# Variants of a minibinder against adamalysin-2

The target is adamalysin-2, a snake venom metalloproteinase from Crotalus adamanteus.

Target sequence: QQNLPQRYIELVVVADRRVFMKYNSDLNIIRTRVHEIVNIINGFYRSLNIDVSLVNLEIWSGQDPLTIQSSSSNTLNSEGLWREKVLLNKKKKDNAQLLTAIEFKCETLGKAYLNSMCNPRSSVGIVKDHSPINLLVAVTMAHELGHNLGMEHDGKDCLRGASLCIMRPGLTPGRSYEFSDDSMGYYQKFLNQYKPQCILNKP

Starting binder sequence: GLEDIEAAIKLTMKQLEEVKDDPKKRKEYKKLKYRLKELLERKEDVQLGMYGVADFFRIPDDDDDSDANIKELNEVIAELQ

In silico complex, binder last:
Amino acid sequence: QQNLPQRYIELVVVADRRVFMKYNSDLNIIRTRVHEIVNIINGFYRSLNIDVSLVNLEIWSGQDPLTIQSSSSNTLNSEGLWREKVLLNKKKKDNAQLLTAIEFKCETLGKAYLNSMCNPRSSVGIVKDHSPINLLVAVTMAHELGHNLGMEHDGKDCLRGASLCIMRPGLTPGRSYEFSDDSMGYYQKFLNQYKPQCILNKP
Amino acid sequence: GLEDIEAAIKLTMKQLEEVKDDPKKRKEYKKLKYRLKELLERKEDVQLGMYGVADFFRIPDDDDDSDANIKELNEVIAELQ
């Protein structure tokens, strides 16, 4: 293992109208859940020397400003275009993750652009609110954020000791998850090749 | 391109039919089902001109619902015809 430099991700989480309605319009429940999810994600990223901070939680109580569809491809494309438009008019933000209660086709739990951290359009991911278990949604979001940081998939049976590998191509429910050595290697390559500047500064 | 992905979908569906009723090939069945989901998502990405994207899926249980699997396969077949 090479020593990884300290990096900082300022994360925006967006909860769509379907999430708002799923939790009976209770903003405190949603805030508590998202905070717990991000705390778990930050724990996963400690092994990579990355601090992940929730700098904004946007909850869409009215009509969603983008079209959220059962097609994860269309939804991800729409989120990227929305983020690029919104980002141009606001302070710098490193990454945005959409949390939605839609049922994506083909049992998809999430989707993200690869090698895209800091990119105005593509530093995004989408995550289904697919479980009442915070750990499982946190693994899903950490997985998408990992793609944004250049991580490709592990093998489907990947383990790190007793932990399931976060970058497996599919989610198997378990009690503990960690990034694999391959994930760390992909991330190191991403840092060297893309030199993402937005994650250098402590928030 | 799109033609290559559609050909891979058809091959995967044929392979799924060959193993779906054989309990000794359940691991192969799950691998092929997973592959089909990946191909379907890849097809949509190509249709939208999206590059450099990756999907994350729910892994079906070992006691997967055969009716749900048959319905999903029929929907894919209908889309291809």

Every structure here is modelled, and every effect on binding is predicted from those models rather than measured.

Step 1. Ala54Trp alters the binder's strand, where alanine makes a backbone hydrogen bond with target Ala112 and rests against Leu114 and His147. When it comes to this replacement, predicted binding gets worse. The model cannot place the binder reliably, so contacts offer no explanation, though tryptophan may be too bulky here. The starting design remains the reference, meaning the best design so far.

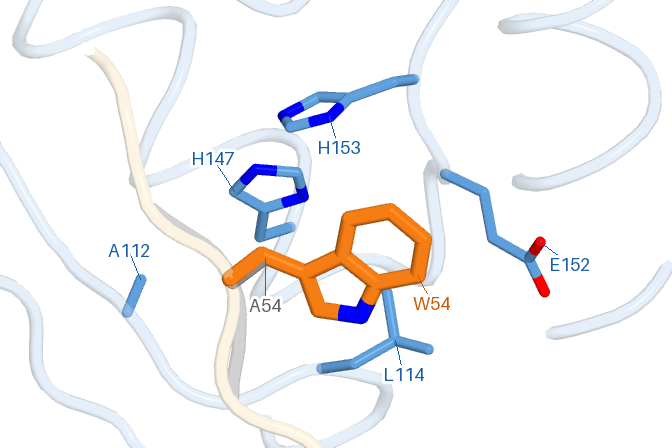
Ala54Trp is shown near target Ala112, Leu114 and His147, with the old side chain gray, the new one orange and target residues blue. The close-ups each come from a single predicted structure, whose polar contacts are dashed; the discussion ignores those that don't recur across predictions.

Step 2. Gly52Tyr adds a ring to a binder loop position whose backbone bonds to that of target Leu114. Put simply, the binder is predicted to stick about as before. Tyrosine keeps the bond and adds no target contact, suggesting that the backbone does the work here. Gly52 stays.

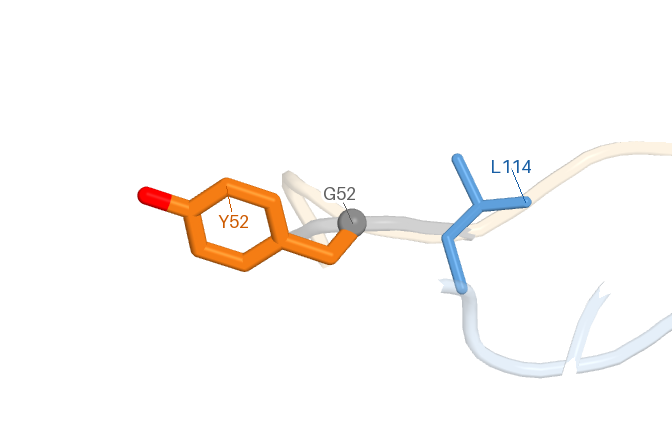
Gly52Tyr is shown beside target Leu114.

Step 3. Lys37Tyr, in the binder's second helix, replaces a lysine that touches target Cys106 and forms a salt bridge with Glu107. Swapping in tyrosine leaves a far stronger predicted binder. The salt bridge goes, but the new residue lies against both Cys106 and Glu107. A broad, flat ring probably covers this target loop better than a flexible chain. This becomes the reference.

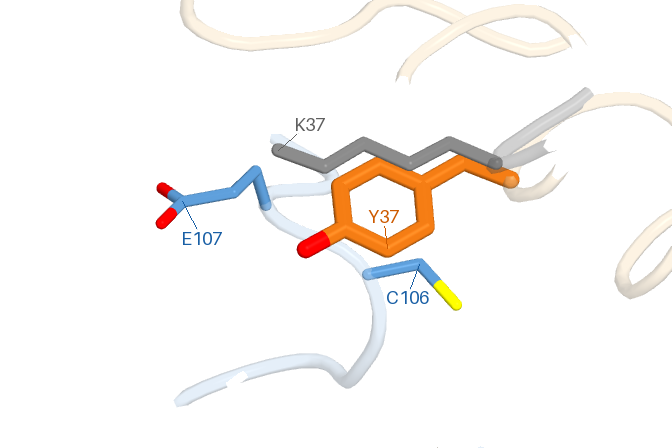
Lys37Tyr is shown with target Cys106 and Glu107.

Step 4. Tyr37Gln trades that ring on target Cys106 and Glu107 for an amide. Here, predicted binding gets far worse. Glutamine touches both residues and even adds a hydrogen bond to the Cys106 backbone, so the aromatic surface appears to matter more than a polar link. Tyr37 stays.

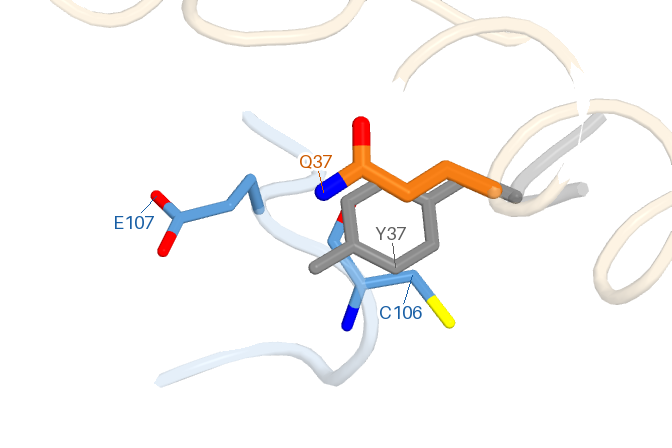
Tyr37Gln is shown with target Cys106 and Glu107.

Step 5. Ile59Arg changes the loop after the binder's strand, where isoleucine leans on target Gly170 and Leu171 and pairs with the Leu171 backbone. In short, the binder is expected to hold less tightly. Arginine keeps the backbone bond but loses the packing against Leu171 and approaches target Lys156, also positive. Either could contribute to the loss. The reference keeps Ile59.

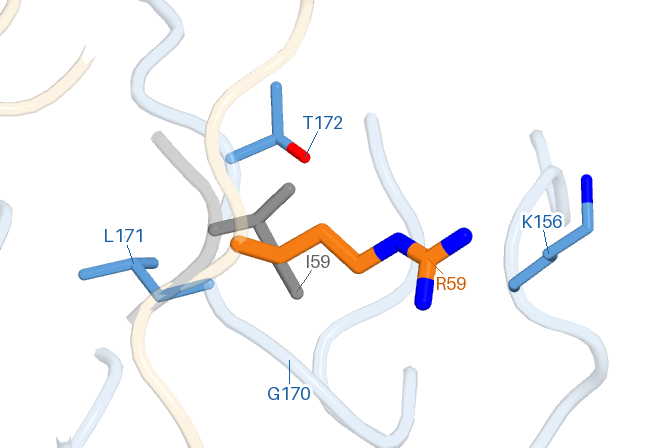
Ile59Arg is shown among target Lys156, Gly170, Leu171 and Thr172.

Step 6. Glu72Gln neutralizes a glutamate in the binder's third helix that touches the similarly charged target Glu107. The swap leaves an about equally good predicted binder. Glutamine still touches Glu107, so the repulsion it removes was perhaps mild. The reference is unchanged.

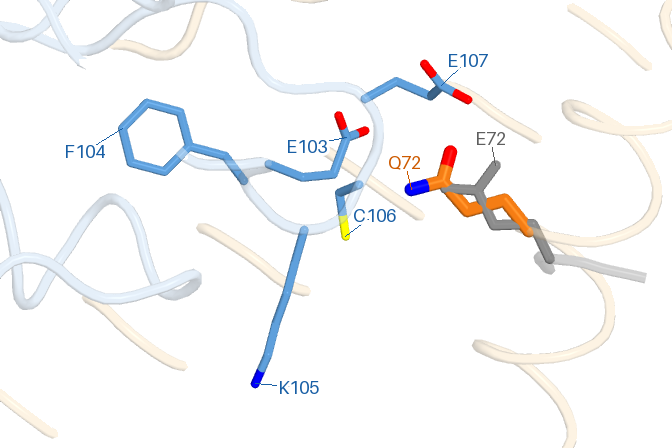
Glu72Gln is shown beside the target loop from Glu103 to Glu107.

Step 7. Arg58Phe comes together with Glu72Gln. In the binder, loop residue Arg58 touches target Leu109 and bonds to the Glu107 backbone, while Glu72 sits against Glu107. With this pair, predicted binding gets better. Both positions keep their partners, and Phe58 also reaches target Pro173. Since Glu72Gln alone made little difference, the likely source is phenylalanine settling against nonpolar Leu109 and Pro173. Both replacements enter the reference.

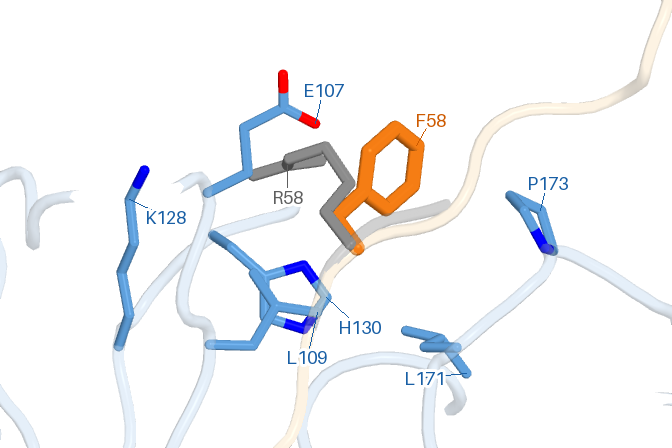
Arg58Phe is shown with target Glu107, Leu109 and Pro173.

Step 8. Ala54Tyr, Phe56Ser and Phe57Arg all alter the binder's strand. Besides making backbone bonds, Ala54 touches target His147, Phe56 sits in a pocket that includes Thr140, His143 and Leu171, and Phe57 touches Cys106 and Thr108. Put simply, this binder is predicted to stick far less tightly. No dependable arrangement of the complex emerges. Crowding at 54 and an emptied pocket are plausible causes, but the effects cannot be separated. None is kept.

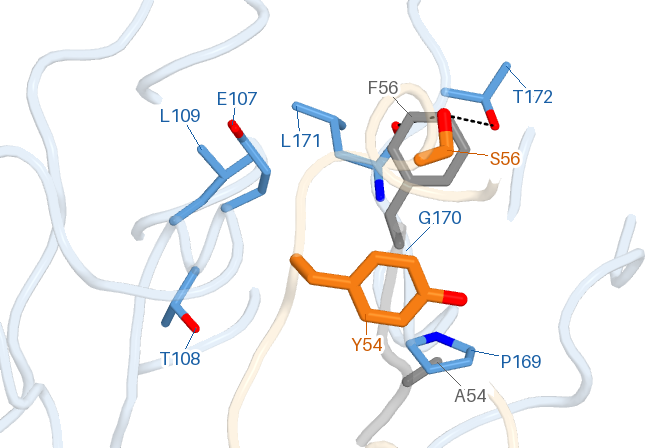
Phe56Ser and Ala54Tyr are shown with the old binder laid onto the new pose, near target Glu107 to Leu109 and Pro169 to Thr172.

Step 9. Phe56Asn changes only the binder's pocket residue, which contacts target Gly110, Thr140, His143 and Pro169 to Leu171, and bonds to the Leu109 and Gly110 backbone. Swapping in asparagine gives a weaker predicted binder. The binder shifts, and Asn56 hydrogen-bonds to target Ser72, Thr108 and Lys111 instead, while binder Asp55 loses its salt bridge. A small polar group seems unable to anchor the strand as the ring does. Phe56 stays.

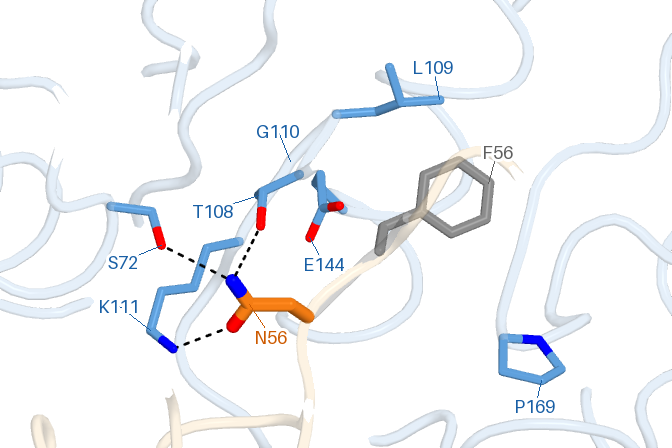
Phe56Asn is shown with target Ser72, Thr108, Gly110 and Lys111.

Step 10. Glu41Asn shortens a residue in the binder's second helix that hydrogen-bonds to target Ser72 and pairs its charge with Lys111. This time, predicted binding gets slightly better. Asparagine bonds to target Thr108 and, through its backbone, to Ser73. The salt bridge may be dispensable because binder Asp45 and Asp55 already engage Lys111. Asn41 joins the reference.

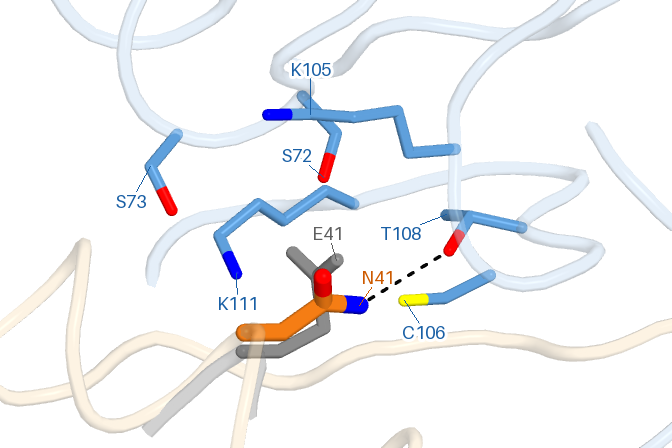
Glu41Asn is shown with target Ser72, Ser73, Thr108 and Lys111.

Step 11. Asn41Glu, Asp55Thr and Ile59Arg arrive together. Binder Asn41 bonds to target Ser73 and Thr108, strand residue Asp55 to Lys111 and His153, and Ile59 lies along Gly170 to Thr172. Overall, the binder is expected to stick much as before. Glu41 regains target Ser72 and Lys111, Thr55 touches Thr108 and hydrogen-bonds to Lys111, and Arg59 keeps the backbone bonds while reaching Lys156. Gains and losses may cancel. The reference stands.

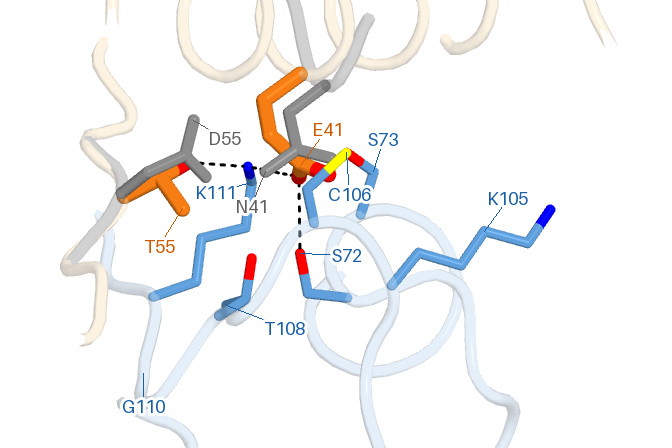
Asn41Glu and Asp55Thr are shown with target Ser72, Ser73, Thr108 and Lys111.

Step 12. Asp55Thr and Ile59Arg now come with Asn41 retained, again replacing the binder's aspartate at target Lys111 and its isoleucine at Gly170. Swapping in both leaves a comparable predicted binder. Thr55 and Arg59 repeat their contacts from step 11, and Asn41 switches to target Ser72 and Lys111. As Ile59Arg alone was unfavorable, threonine may compensate, although the reference has also changed since step 5. Neither is carried forward.

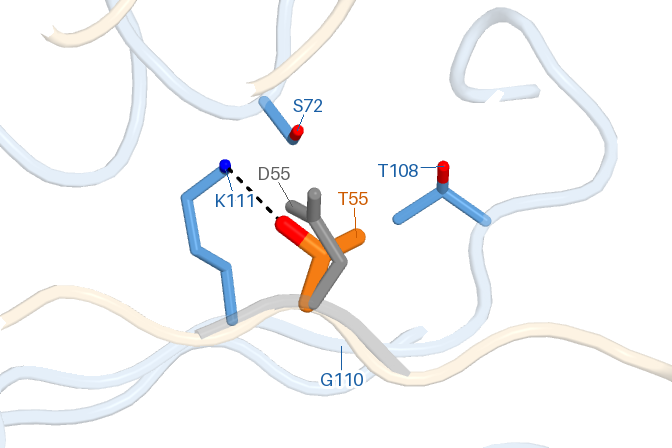
Asp55Thr is shown with target Ser72, Thr108, Gly110 and Lys111.

Step 13. Met50Val shortens a binder loop residue that stretches across target Ser73, Leu76, Asn77 and Tyr113. When it comes to predicted binding, things stay about where they were. Valine reaches only Asn77, but binder Val53 picks up target Leu76 and Ala112, which may make up the difference. Met50 stays.

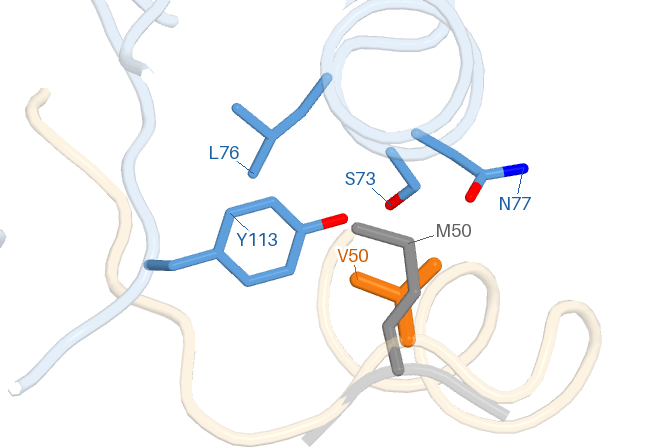
Met50Val is shown with target Ser73, Leu76, Asn77 and Tyr113.

Step 14. Asp45Tyr, in the binder's second helix, replaces an aspartate with a hydrogen bond to target Ser73 and a salt bridge to Lys111. Put simply, the predicted grip loosens. Tyrosine only grazes Ser73, and binder Asn41 loses its bonds to target Ser73 and Thr108. This polar spot seems to suit a compact acid better than a large ring. The reference keeps Asp45.

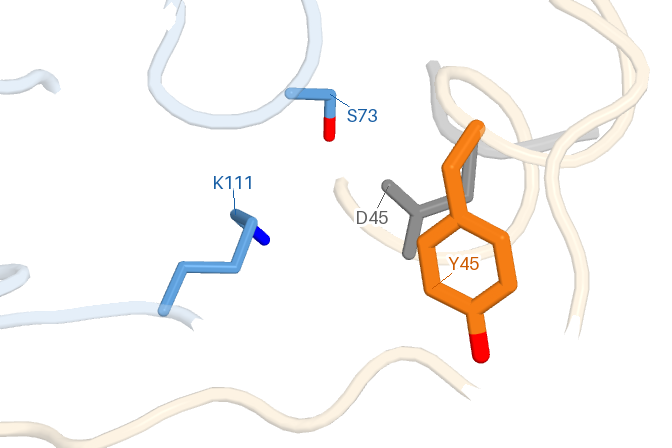
Asp45Tyr is shown with target Ser73 and Lys111.

Step 15. Ala54Pro replaces the binder alanine that bonds to the backbone of target Ala112 and touches His147. Swapping in proline leaves a binder of about equal predicted strength. Lacking an amide hydrogen, proline loses the bond, but it still meets His147, and the backbone of binder Val53 gains a bond to target Lys111. Its compact shape probably fits where tryptophan does not. Ala54 stays.

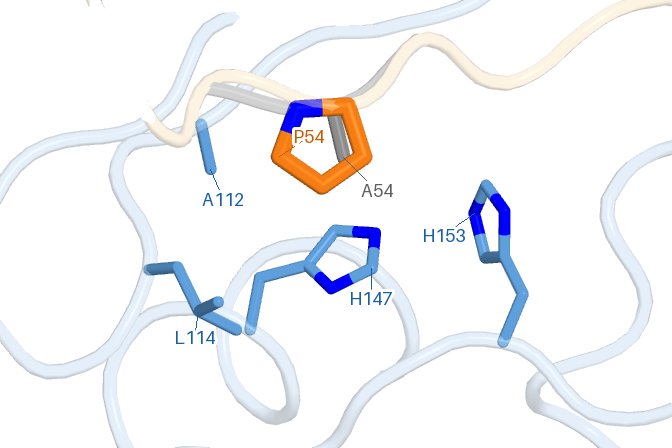
Ala54Pro is shown with target Ala112, Leu114, His147 and His153.

Step 16. Leu40Val changes the binder's second helix, while Asp61Pro and Ile70Asp change loop positions. Leu40 touches target Cys106, Asp61 touches Thr172, and Ile70 has no consistent partner. With these three, predicted binding gets slightly better. Val40 stays on Cys106, Pro61 brushes target Thr172 and Pro173, and Asp70 sits near Glu107 despite their matching charges. Binder Tyr37 gains a hydrogen bond to target Glu107, and Gln72 gains bonds to Glu103 and the Glu107 backbone. These indirect changes may explain the gain, but no single replacement can be credited. All three enter the reference.

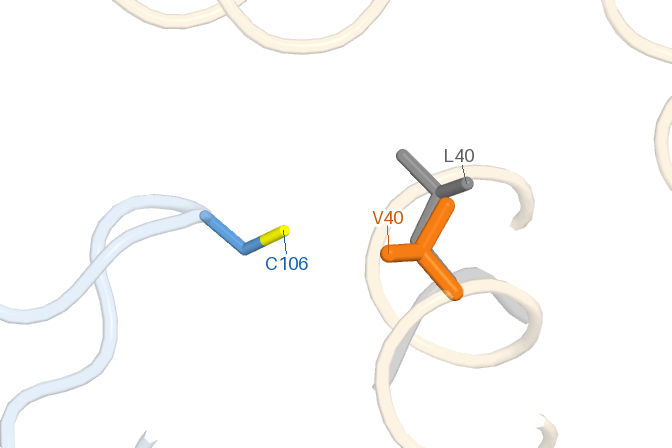
Leu40Val is shown beside target Cys106.

Step 17. Asn41Tyr and Gln72Arg enlarge two of the binder's helix residues, the first bonded to target Ser73 and Thr108, the second to Glu103 and Glu107. In short, the binder is predicted to hold about as before. Tyr41 spreads over target Ser71, Ser72, Lys105 and Cys106 while still bonding to Thr108, and Arg72 forms a salt bridge with Glu103. Elsewhere, binder Tyr34 loses its bond to target Glu107 and binder Glu79 its bridge to Lys105, possibly offsetting the additions. Neither replacement is kept.

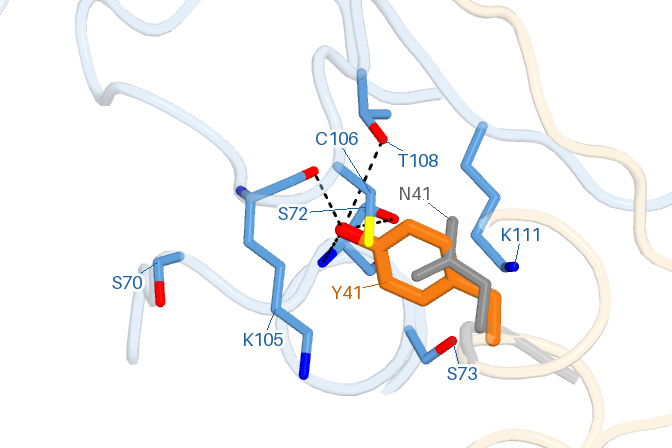
Asn41Tyr is shown with target Ser72, Lys105, Cys106 and Thr108.

Step 18. Tyr37Phe and Val53Ala trim two binder side chains. Tyr37 covers target Cys106 and Glu107 and hydrogen-bonds to the latter, while Val53, in the strand, touches Lys111 and Tyr113. Swapping in both leaves an about equally good predicted binder. Phe37 keeps the ring contacts, and Ala53 touches only Tyr113. This suggests that the ring at 37 matters more than its hydroxyl. The reference is unchanged.

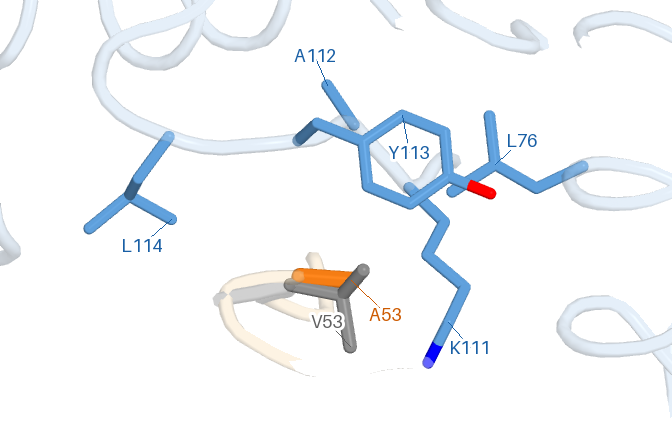
Val53Ala is shown with target Leu76, Lys111 and Tyr113.

The best design overall is the reference from step 16, which is predicted to bind far better than the start and has a confidently modelled interface. It carries Lys37Tyr, Leu40Val, Glu41Asn, Arg58Phe, Asp61Pro, Ile70Asp and Glu72Gln.

Final binder sequence: GLEDIEAAIKLTMKQLEEVKDDPKKRKEYKKLKYRLYELVNRKEDVQLGMYGVADFFFIPPDDDDSDANDKQLNEVIAELQ

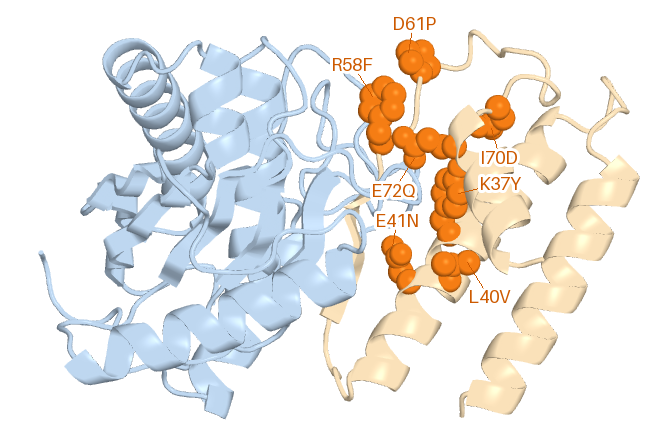
The whole final complex is shown with the target pale blue, the binder pale orange and the side chains that differ from the start as orange spheres.

The predictions favor a binder that lays residues 52 to 59 along the target, with backbone hydrogen bonds to the stretches from Glu107 to Leu114 and from Pro169 to Thr172. Within that segment, they favor a compact residue at 54, phenylalanine at 56 in the pocket by target Thr140 and His143, and probably a nonpolar ring at 58 against target Leu109 and Pro173. Isoleucine is the safer choice at 59, where arginine is unfavorable alone but tolerated in combination.

On the binder's second helix, the clearest preference is an aromatic ring at 37 over target Cys106 and Glu107. Aspartate suits 45, facing target Ser73 and Lys111, while asparagine has only a slight edge at 41. Binder positions 50, 52 and 72 tolerate the replacements tried, as do 53 and 55, though those two are changed only alongside others.

The predictions argue against bulk at 54, a small polar residue at 56, lysine or glutamine at 37, and tyrosine at 45. Rings appear to pay off only where the target offers a matching surface, and an extra hydrogen bond or salt bridge does not by itself mean tighter predicted binding.